Scientist: The target is a TfoX/Sxy family protein from Rhodobacterales: MSLSDGDIAFAVDLFADLGALTTRKMFGGMCLYHDGTVFALQSSDGRLYLKTKDPIGLFDSQTDQFHNMPYYAVPEDLLDDPDAACAAARTALMALA

The starting antibody Fv, numbered sequentially along each chain, is: VH: QVQLQQSRAELARPGASVKMSCKASGYTDTYHEIQWVKQRPGQALEWIGYIQPELGITKNNQKFKDKATLTADKSSSTAYMQLSSLTSDDSAVYYCARVYDIDFYWGQGTTLTVSS VL: DIVLTQSPAILSVTPGDSVSLSCRASQSVEKMLHWYQQRSHESPRLLITYATKLASGIPSRFSGNGSGTDFTLNINSVETEDFGMYFCQQLIDDPITFGGGTKLEIK

Backbone model:
């Protein structure tokens, strides 16, 4: 299973308003960085996760964890809402700082 | 904080195989990638590939796909690289490196000498 | 493969001099570029991450700039411990590639 150009484009477009996005292949998928700080992971099947130590605080729910790593699945309703997705990402980035 | 300890130097004959190790310590989980890099004397570093021990996922530089086999034992936080069909071109220092975020944390290197 | 070309190959300086080392990529690597120091018989030492960020424990006389294809490592007031090899690494695409290095040596 590998990420398609469409999967990558979706992830980049979802978080575009953050600015200063870069990507790197990691963990069998792709990581997204804002100004050099990793905040998101797209697994090889295209599923998106945000980096957080507090998924309940970030998402108001306990979502699926990517293995034993501090990455938790972005809720489905955020995937159609770039403003909400970027707000969650900004919250995650602030907590990582 | 993270420490990588690589196995001791190896001396081998052409045609043999060697297996070297890279043990990670200084953290409590196994969600890191271990990268492997080759450096011949006086030459640039070459990326061999990586393994993610928790997931068992590997990727090799196509140049090394028939040369290097990457494995791991996640219970011991140890990654392994086996080099096969050794030639003098395989004489080099081999580094492992852990990637956390985008930062690389390097082991001390394992020197392989292949001589007839 | 993304080729990283470093110049000059050798840079001879006196302690106290300030120097700039160049790394040029064959295609954009955005800011996914690291700088390393490697002294004789040692493993690489991370100096600069993400083109411009000073790595932990690295003296402030080191700095990096650039994005896209052209990158510079600056060393202000070279000290005797700074002599050795310096190389860049791109991380935007596989295979990860490294520059051929610049040797900083005492004049």

All structures and binding effects here are computed estimates that have not been tested by experiment.

What does H:Y31T+L:Y50K+L:L91N do, with H: marking the heavy chain, L: the light chain, and target residues left unprefixed?

Colleague: It scores far below the starting design. H:Y31 originally rests against M69 and P70, L:Y50 against T22, D35 and G36, and L:L91 against R24. Replacing two rings and a leucine with polar side chains plausibly removes useful packing, but the variant cannot be placed reliably, so its contacts are unknown.

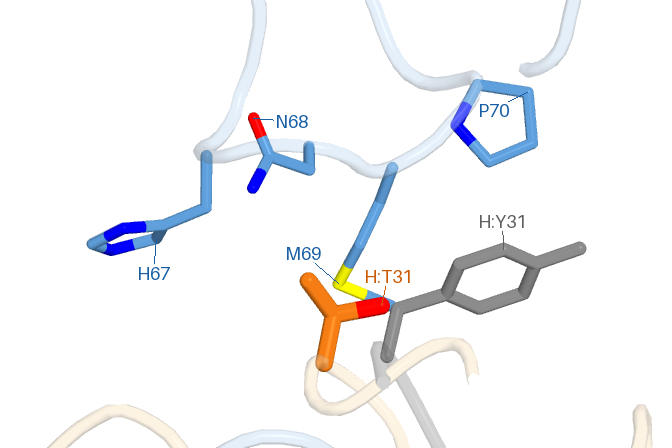
H:Y31T is overlaid on the earlier pose near H67, N68, M69 and P70, with the old side chain gray, the new one orange and target residues blue. These views use one predicted model apiece and draw its polar contacts as dashes; the text counts only contacts that most of the models share.

Scientist: How does H:E33L+H:E54P fare?

Colleague: It is a much poorer predicted binder. In the parent sequence, H:E33 forms a salt bridge with R24, lies against F27 and hydrogen-bonds to its backbone, while H:E54 hydrogen-bonds to N68. Neither new side chain can supply those polar interactions, which may explain the loss, though no dependable pose emerges.

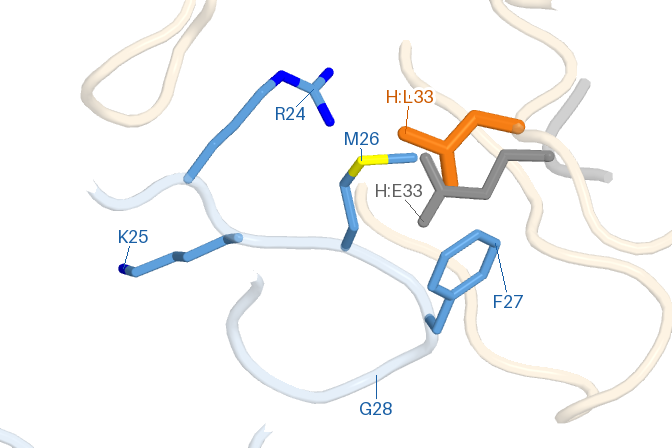
H:E33L is superimposed on the earlier pose beside target residues R24 through G28.

Scientist: And H:L55Y+H:K59P+L:D93L?

Colleague: Binding is predicted to be far weaker, so the starting design stays. H:L55 nestles against F27, F66 and H67, H:K59 sits near the similarly charged K25, and L:D93 grazes K25. Any relief from repulsion may be outweighed by tyrosine's bulk or proline's backbone constraint, but the new arrangement is too uncertain to tell.

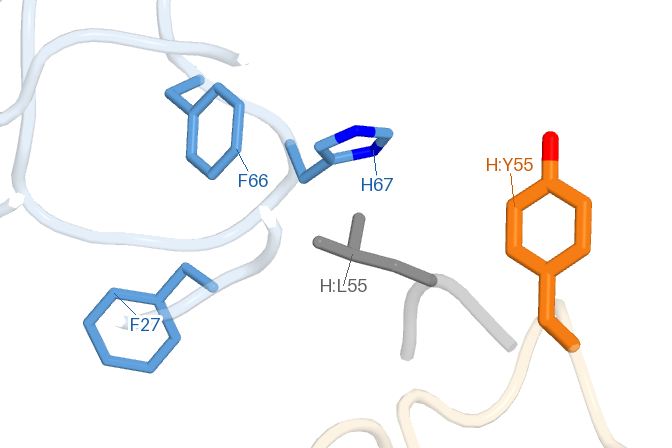
H:L55Y is overlaid on the earlier pose near F27, F66 and H67.

Scientist: What happens with H:H32Y+H:Q52F+H:V99L?

Colleague: This trial scores far above the parent sequence and replaces it. H:F52, in CDR-H2, keeps glutamine's contact with F27 and also reaches M69. In CDR-H3, H:L99 settles against M26, which valine only brushed. H:Y32 skims F27 as histidine did. Elsewhere, L:D94 gains a salt bridge with R24, L:E30 trades packing for a hydrogen bond at T22, and L:Y50 leaves T22. Better coverage of the hydrophobic M26, F27 and M69 is a likely explanation, although no single change is isolated.

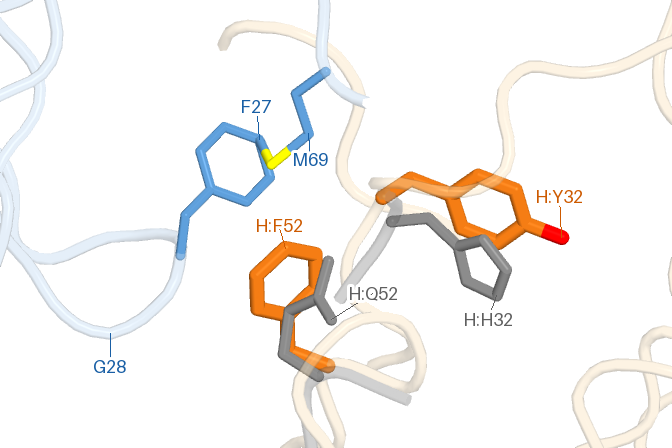
H:Q52F and H:H32Y are shown with F27, G28 and M69.

Scientist: What about H:E33D+H:F52Y+L:I96V?

Colleague: It scores well below the new parent sequence. H:E33 contacts M26 and F27 and bonds to the F27 backbone, whereas the shorter aspartate holds no stable contact. H:Y52 retains F27 but loses M69, and L:V96 remains marginal to R24, like isoleucine. Even conservative changes seem costly here, perhaps because this loop demands a particular reach and polarity.

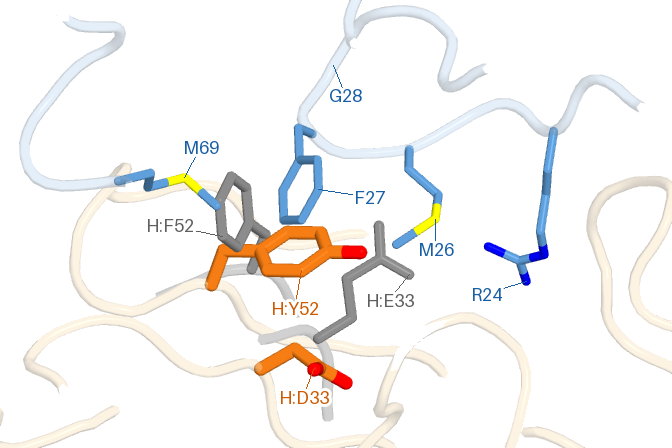
H:F52Y and H:E33D appear with R24, M26, F27, G28 and M69.

Scientist: How does H:G56D+L:P95E compare?

Colleague: It is a better predicted binder, and both changes carry forward. Neither position has a lasting target contact before or after. Nearby, L:D93 gains a backbone hydrogen bond to R24, and L:D94 exchanges its R24 salt bridge for contact with K25. The salt bridge from L:K53 to D35 and the contact between H:E33 and M26 disappear. The effect may be indirect; these contacts do not clearly explain it.

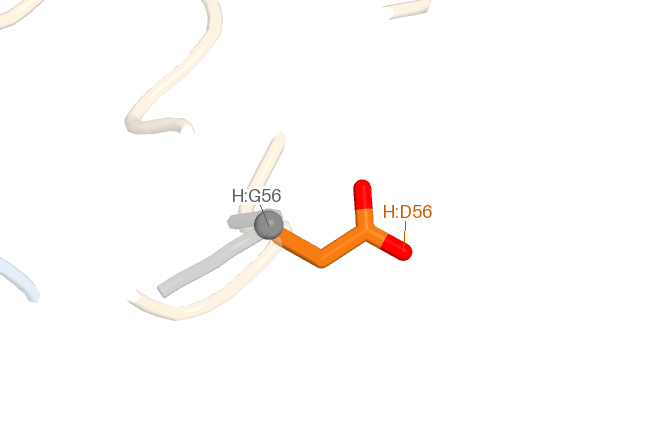
H:G56D is shown with no target residue near enough to draw.

Scientist: What comes of H:E54D+L:Y50F+L:I92P?

Colleague: The variant is predicted to bind much more weakly. H:E54 had touched H67 and bonded to the N68 backbone, while L:Y50 lay against D35 and G36 and bonded to the G36 backbone. L:I92 only skirted T22, T23 and R24. A shorter acid, a missing hydroxyl or a proline in CDR-L3 could each hurt, but there is no trustworthy pose to check.

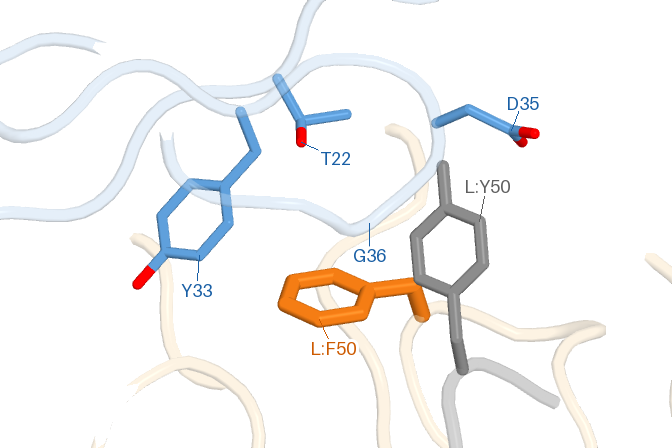
L:Y50F is shown beside T22, Y33, D35 and G36.

Scientist: And H:L99F+L:E30K?

Colleague: That scores below the parent sequence. H:F99 makes a backbone hydrogen bond to R24 but gives up leucine's packing against M26. L:K30 still meets T22, without glutamate's hydrogen bond. Leucine may fit the methionine better than a rigid ring does, though either change could be responsible.

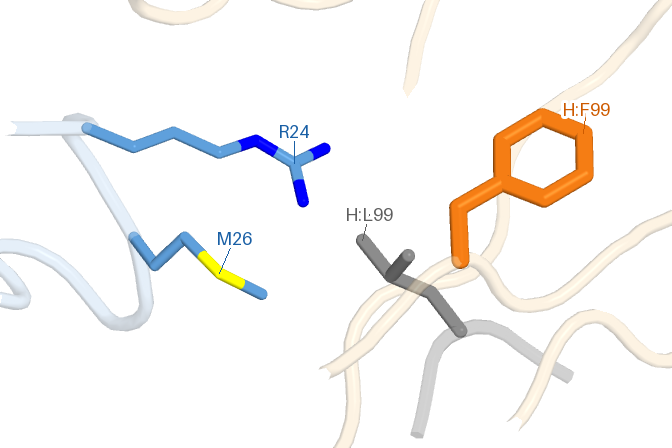
H:L99F appears with R24 and M26.

Scientist: What does H:Y31R+H:Y32F do?

Colleague: It makes a far poorer predicted binder. H:Y31 covers F27, M69 and P70 in the parent sequence, while H:Y32 only brushes F27. The variant has no reliable placement. A charged arginine probably suits that nonpolar patch poorly, but losing the neighboring hydroxyl may matter too.

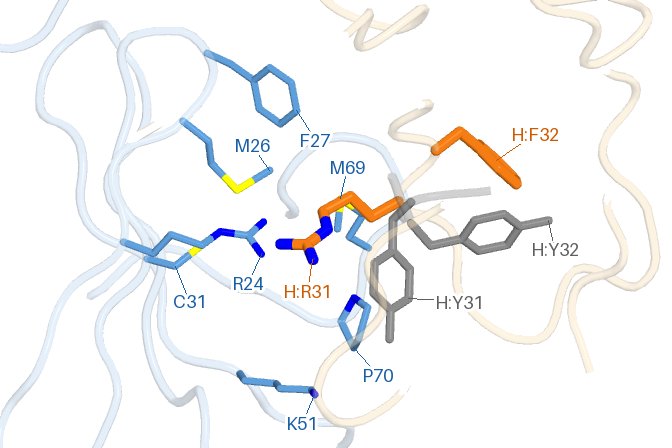
H:Y31R and H:Y32F are shown with target residues including F27, M69 and P70.

Scientist: How about H:E54W+H:L55I+H:I102F?

Colleague: Much weaker binding is predicted. H:W54 keeps H67 but loses the bond to the N68 backbone, and H:I55 leaves H67 and merely grazes G28. H:F102 adds R24 to the existing Y33 contact. Despite gains elsewhere, H:E33 loses its packing with F27 and H:F52 with M69, suggesting that the added bulk disturbs the hydrophobic fit.

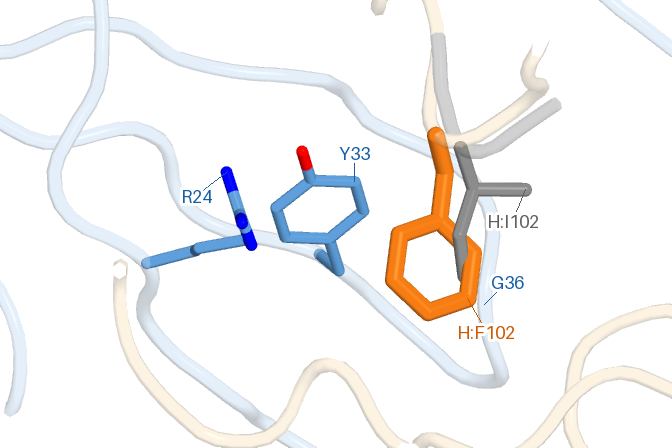
H:I102F is shown with R24, Y33 and G36.

Scientist: Where does H:E54A+H:L99V+H:D103R land?

Colleague: It scores far below the parent sequence. H:A54 loses H67 and N68, H:V99 loses M26, and H:R103, like the aspartate before it, makes no sustained contact. H:E33 also lets go of F27, and H:D101 loses its backbone bond to Y33. Shortening two contacting side chains may loosen their surroundings, though the charge reversal could contribute.

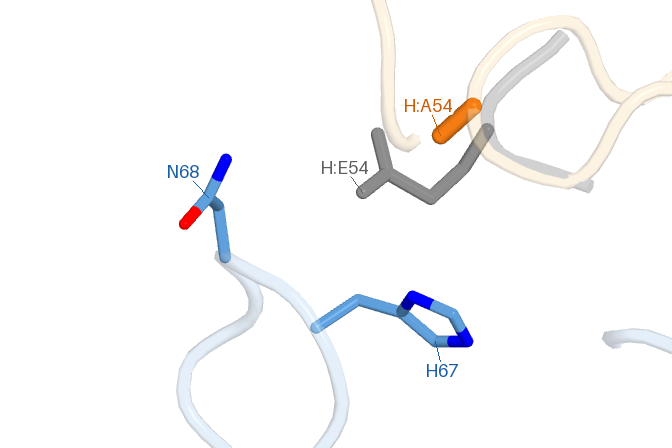
H:E54A appears beside H67 and N68.

Scientist: What is the result for H:Y100D+L:A55Q+L:I92L?

Colleague: It is predicted to bind more tightly and becomes the parent sequence. H:Y100 had glancing contact with M26 and F27, and aspartate retains only the touch on M26. L:L92 skims T22, T23 and R24 just as isoleucine did, and neither L:A55 nor L:Q55 engages the target steadily. The contacts leave this improvement unexplained.

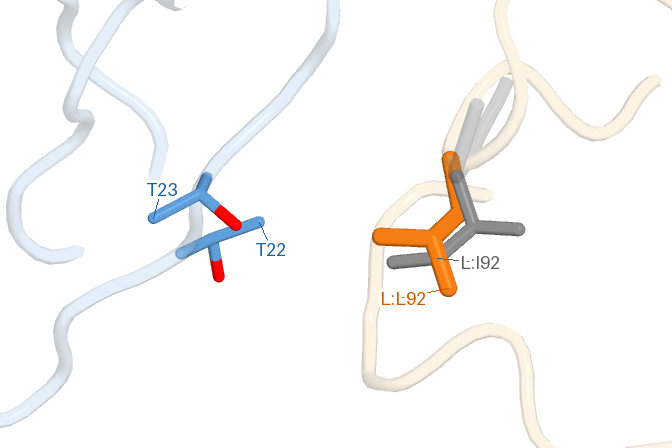
L:I92L is shown near T22 and T23.

Scientist: And H:D100Y+L:L92I+L:E95P?

Colleague: This is a much poorer predicted binder. Locally, little differs: H:Y100 lacks aspartate's faint M26 contact, L:I92 stays peripheral, and L:P95 remains off the target. Elsewhere, H:Y32 loses F27 and M69, which it covers in the parent sequence, and L:D94 switches from K25 to an R24 salt bridge. All three changes restore starting residues, so at least one of the residues they replace probably helps indirectly.

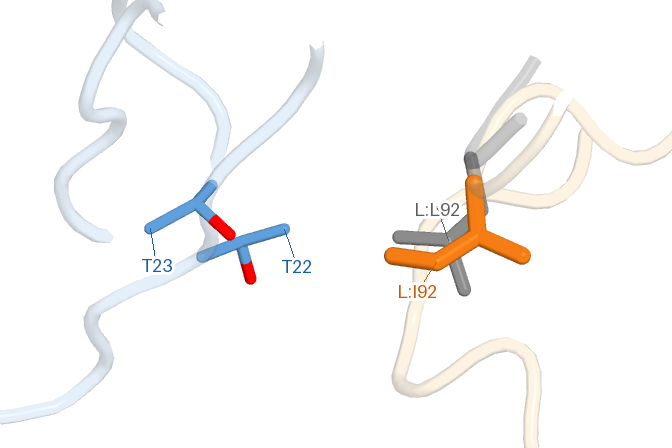
L:L92I is shown near T22 and T23.

Scientist: How does H:I57S+H:L99V+L:L91M do?

Colleague: The trial scores far below the parent sequence. H:S57 loses a light touch on G28, and H:V99 only grazes R24 and M26 where leucine sat against M26. L:M91 lies against R24 without the former backbone hydrogen bond. H:Y32 again loses F27 and M69. This is consistent with valine being too short for M26, without isolating that cause.

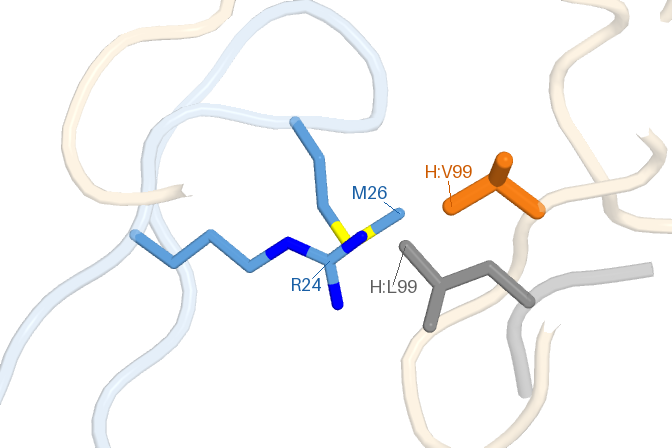
H:L99V appears with R24 and M26.

Scientist: What about H:D100S+H:D101E+L:D94N?

Colleague: It is predicted to bind far more weakly. H:S100 moves closer against M26 and F27. H:E101 keeps V38 and gains M26, a K51 salt bridge and a Y71 hydrogen bond, but loses the backbone bond to Y33. L:N94 has a looser hold on K25 than aspartate did. The binder shifts, with H:Y32 losing F27 and M69 and H:E33 losing its F27 packing. The new interactions apparently cannot compensate.

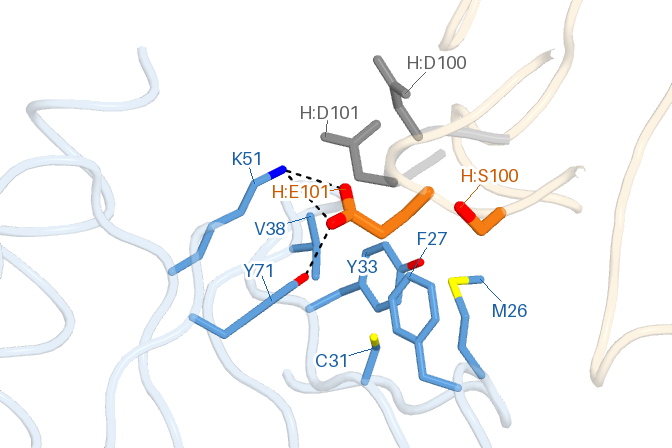
H:D101E and H:D100S are shown with target residues including M26, F27, Y33, V38, K51 and Y71.

Scientist: Which design is best overall?

Colleague: The one carrying H:H32Y+H:Q52F+H:V99L, H:G56D+L:P95E and H:Y100D+L:A55Q+L:I92L. It scores far above the start and has a confidently modeled interface. Its sequence is: VH: QVQLQQSRAELARPGASVKMSCKASGYTDTYYEIQWVKQRPGQALEWIGYIFPELDITKNNQKFKDKATLTADKSSSTAYMQLSSLTSDDSAVYYCARLDDIDFYWGQGTTLTVSS VL: DIVLTQSPAILSVTPGDSVSLSCRASQSVEKMLHWYQQRSHESPRLLITYATKLQSGIPSRFSGNGSGTDFTLNINSVETEDFGMYFCQQLLDDEITFGGGTKLEIK

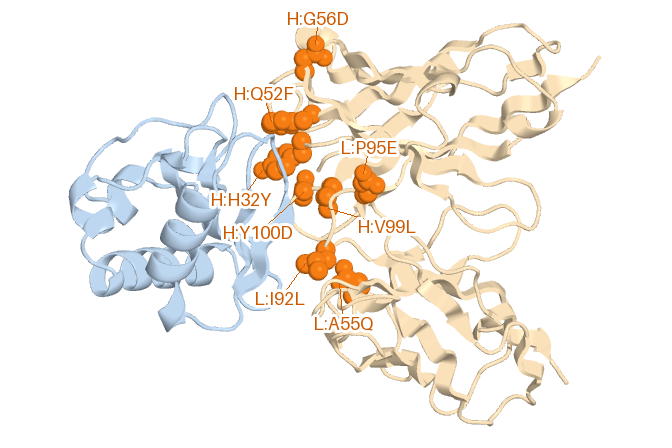
The final complex has the target in pale blue, the binder in pale orange and side chains that differ from the start as orange spheres.

Scientist: So what does this target want from a binder?

Colleague: The predictions favor hydrophobic coverage of M26, F27 and M69, with aromatic H:Y32 and H:F52 against F27 and M69, and H:L99 against M26. Around that patch, they favor the reach of H:E33 to the F27 backbone, H:E54 and H:L55 beside H67, and H:D101 at Y33 and V38. The light chain adds hydrogen bonds from L:E30 to T22, L:K53 to D35 and the L:L91 backbone to R24, with the L:Y50 ring over D35 and G36. The acidic H:D56, H:D100 and L:E95 accompany gains without a clear contact explanation.

Because the changes come in groups, individual preferences remain inferences. Still, the predictions argue against shortening H:E33 or H:L99, replacing H:E54, removing the H:Y31 ring, introducing prolines near the interface, or gaining new contacts at the expense of the fit around F27 and M69.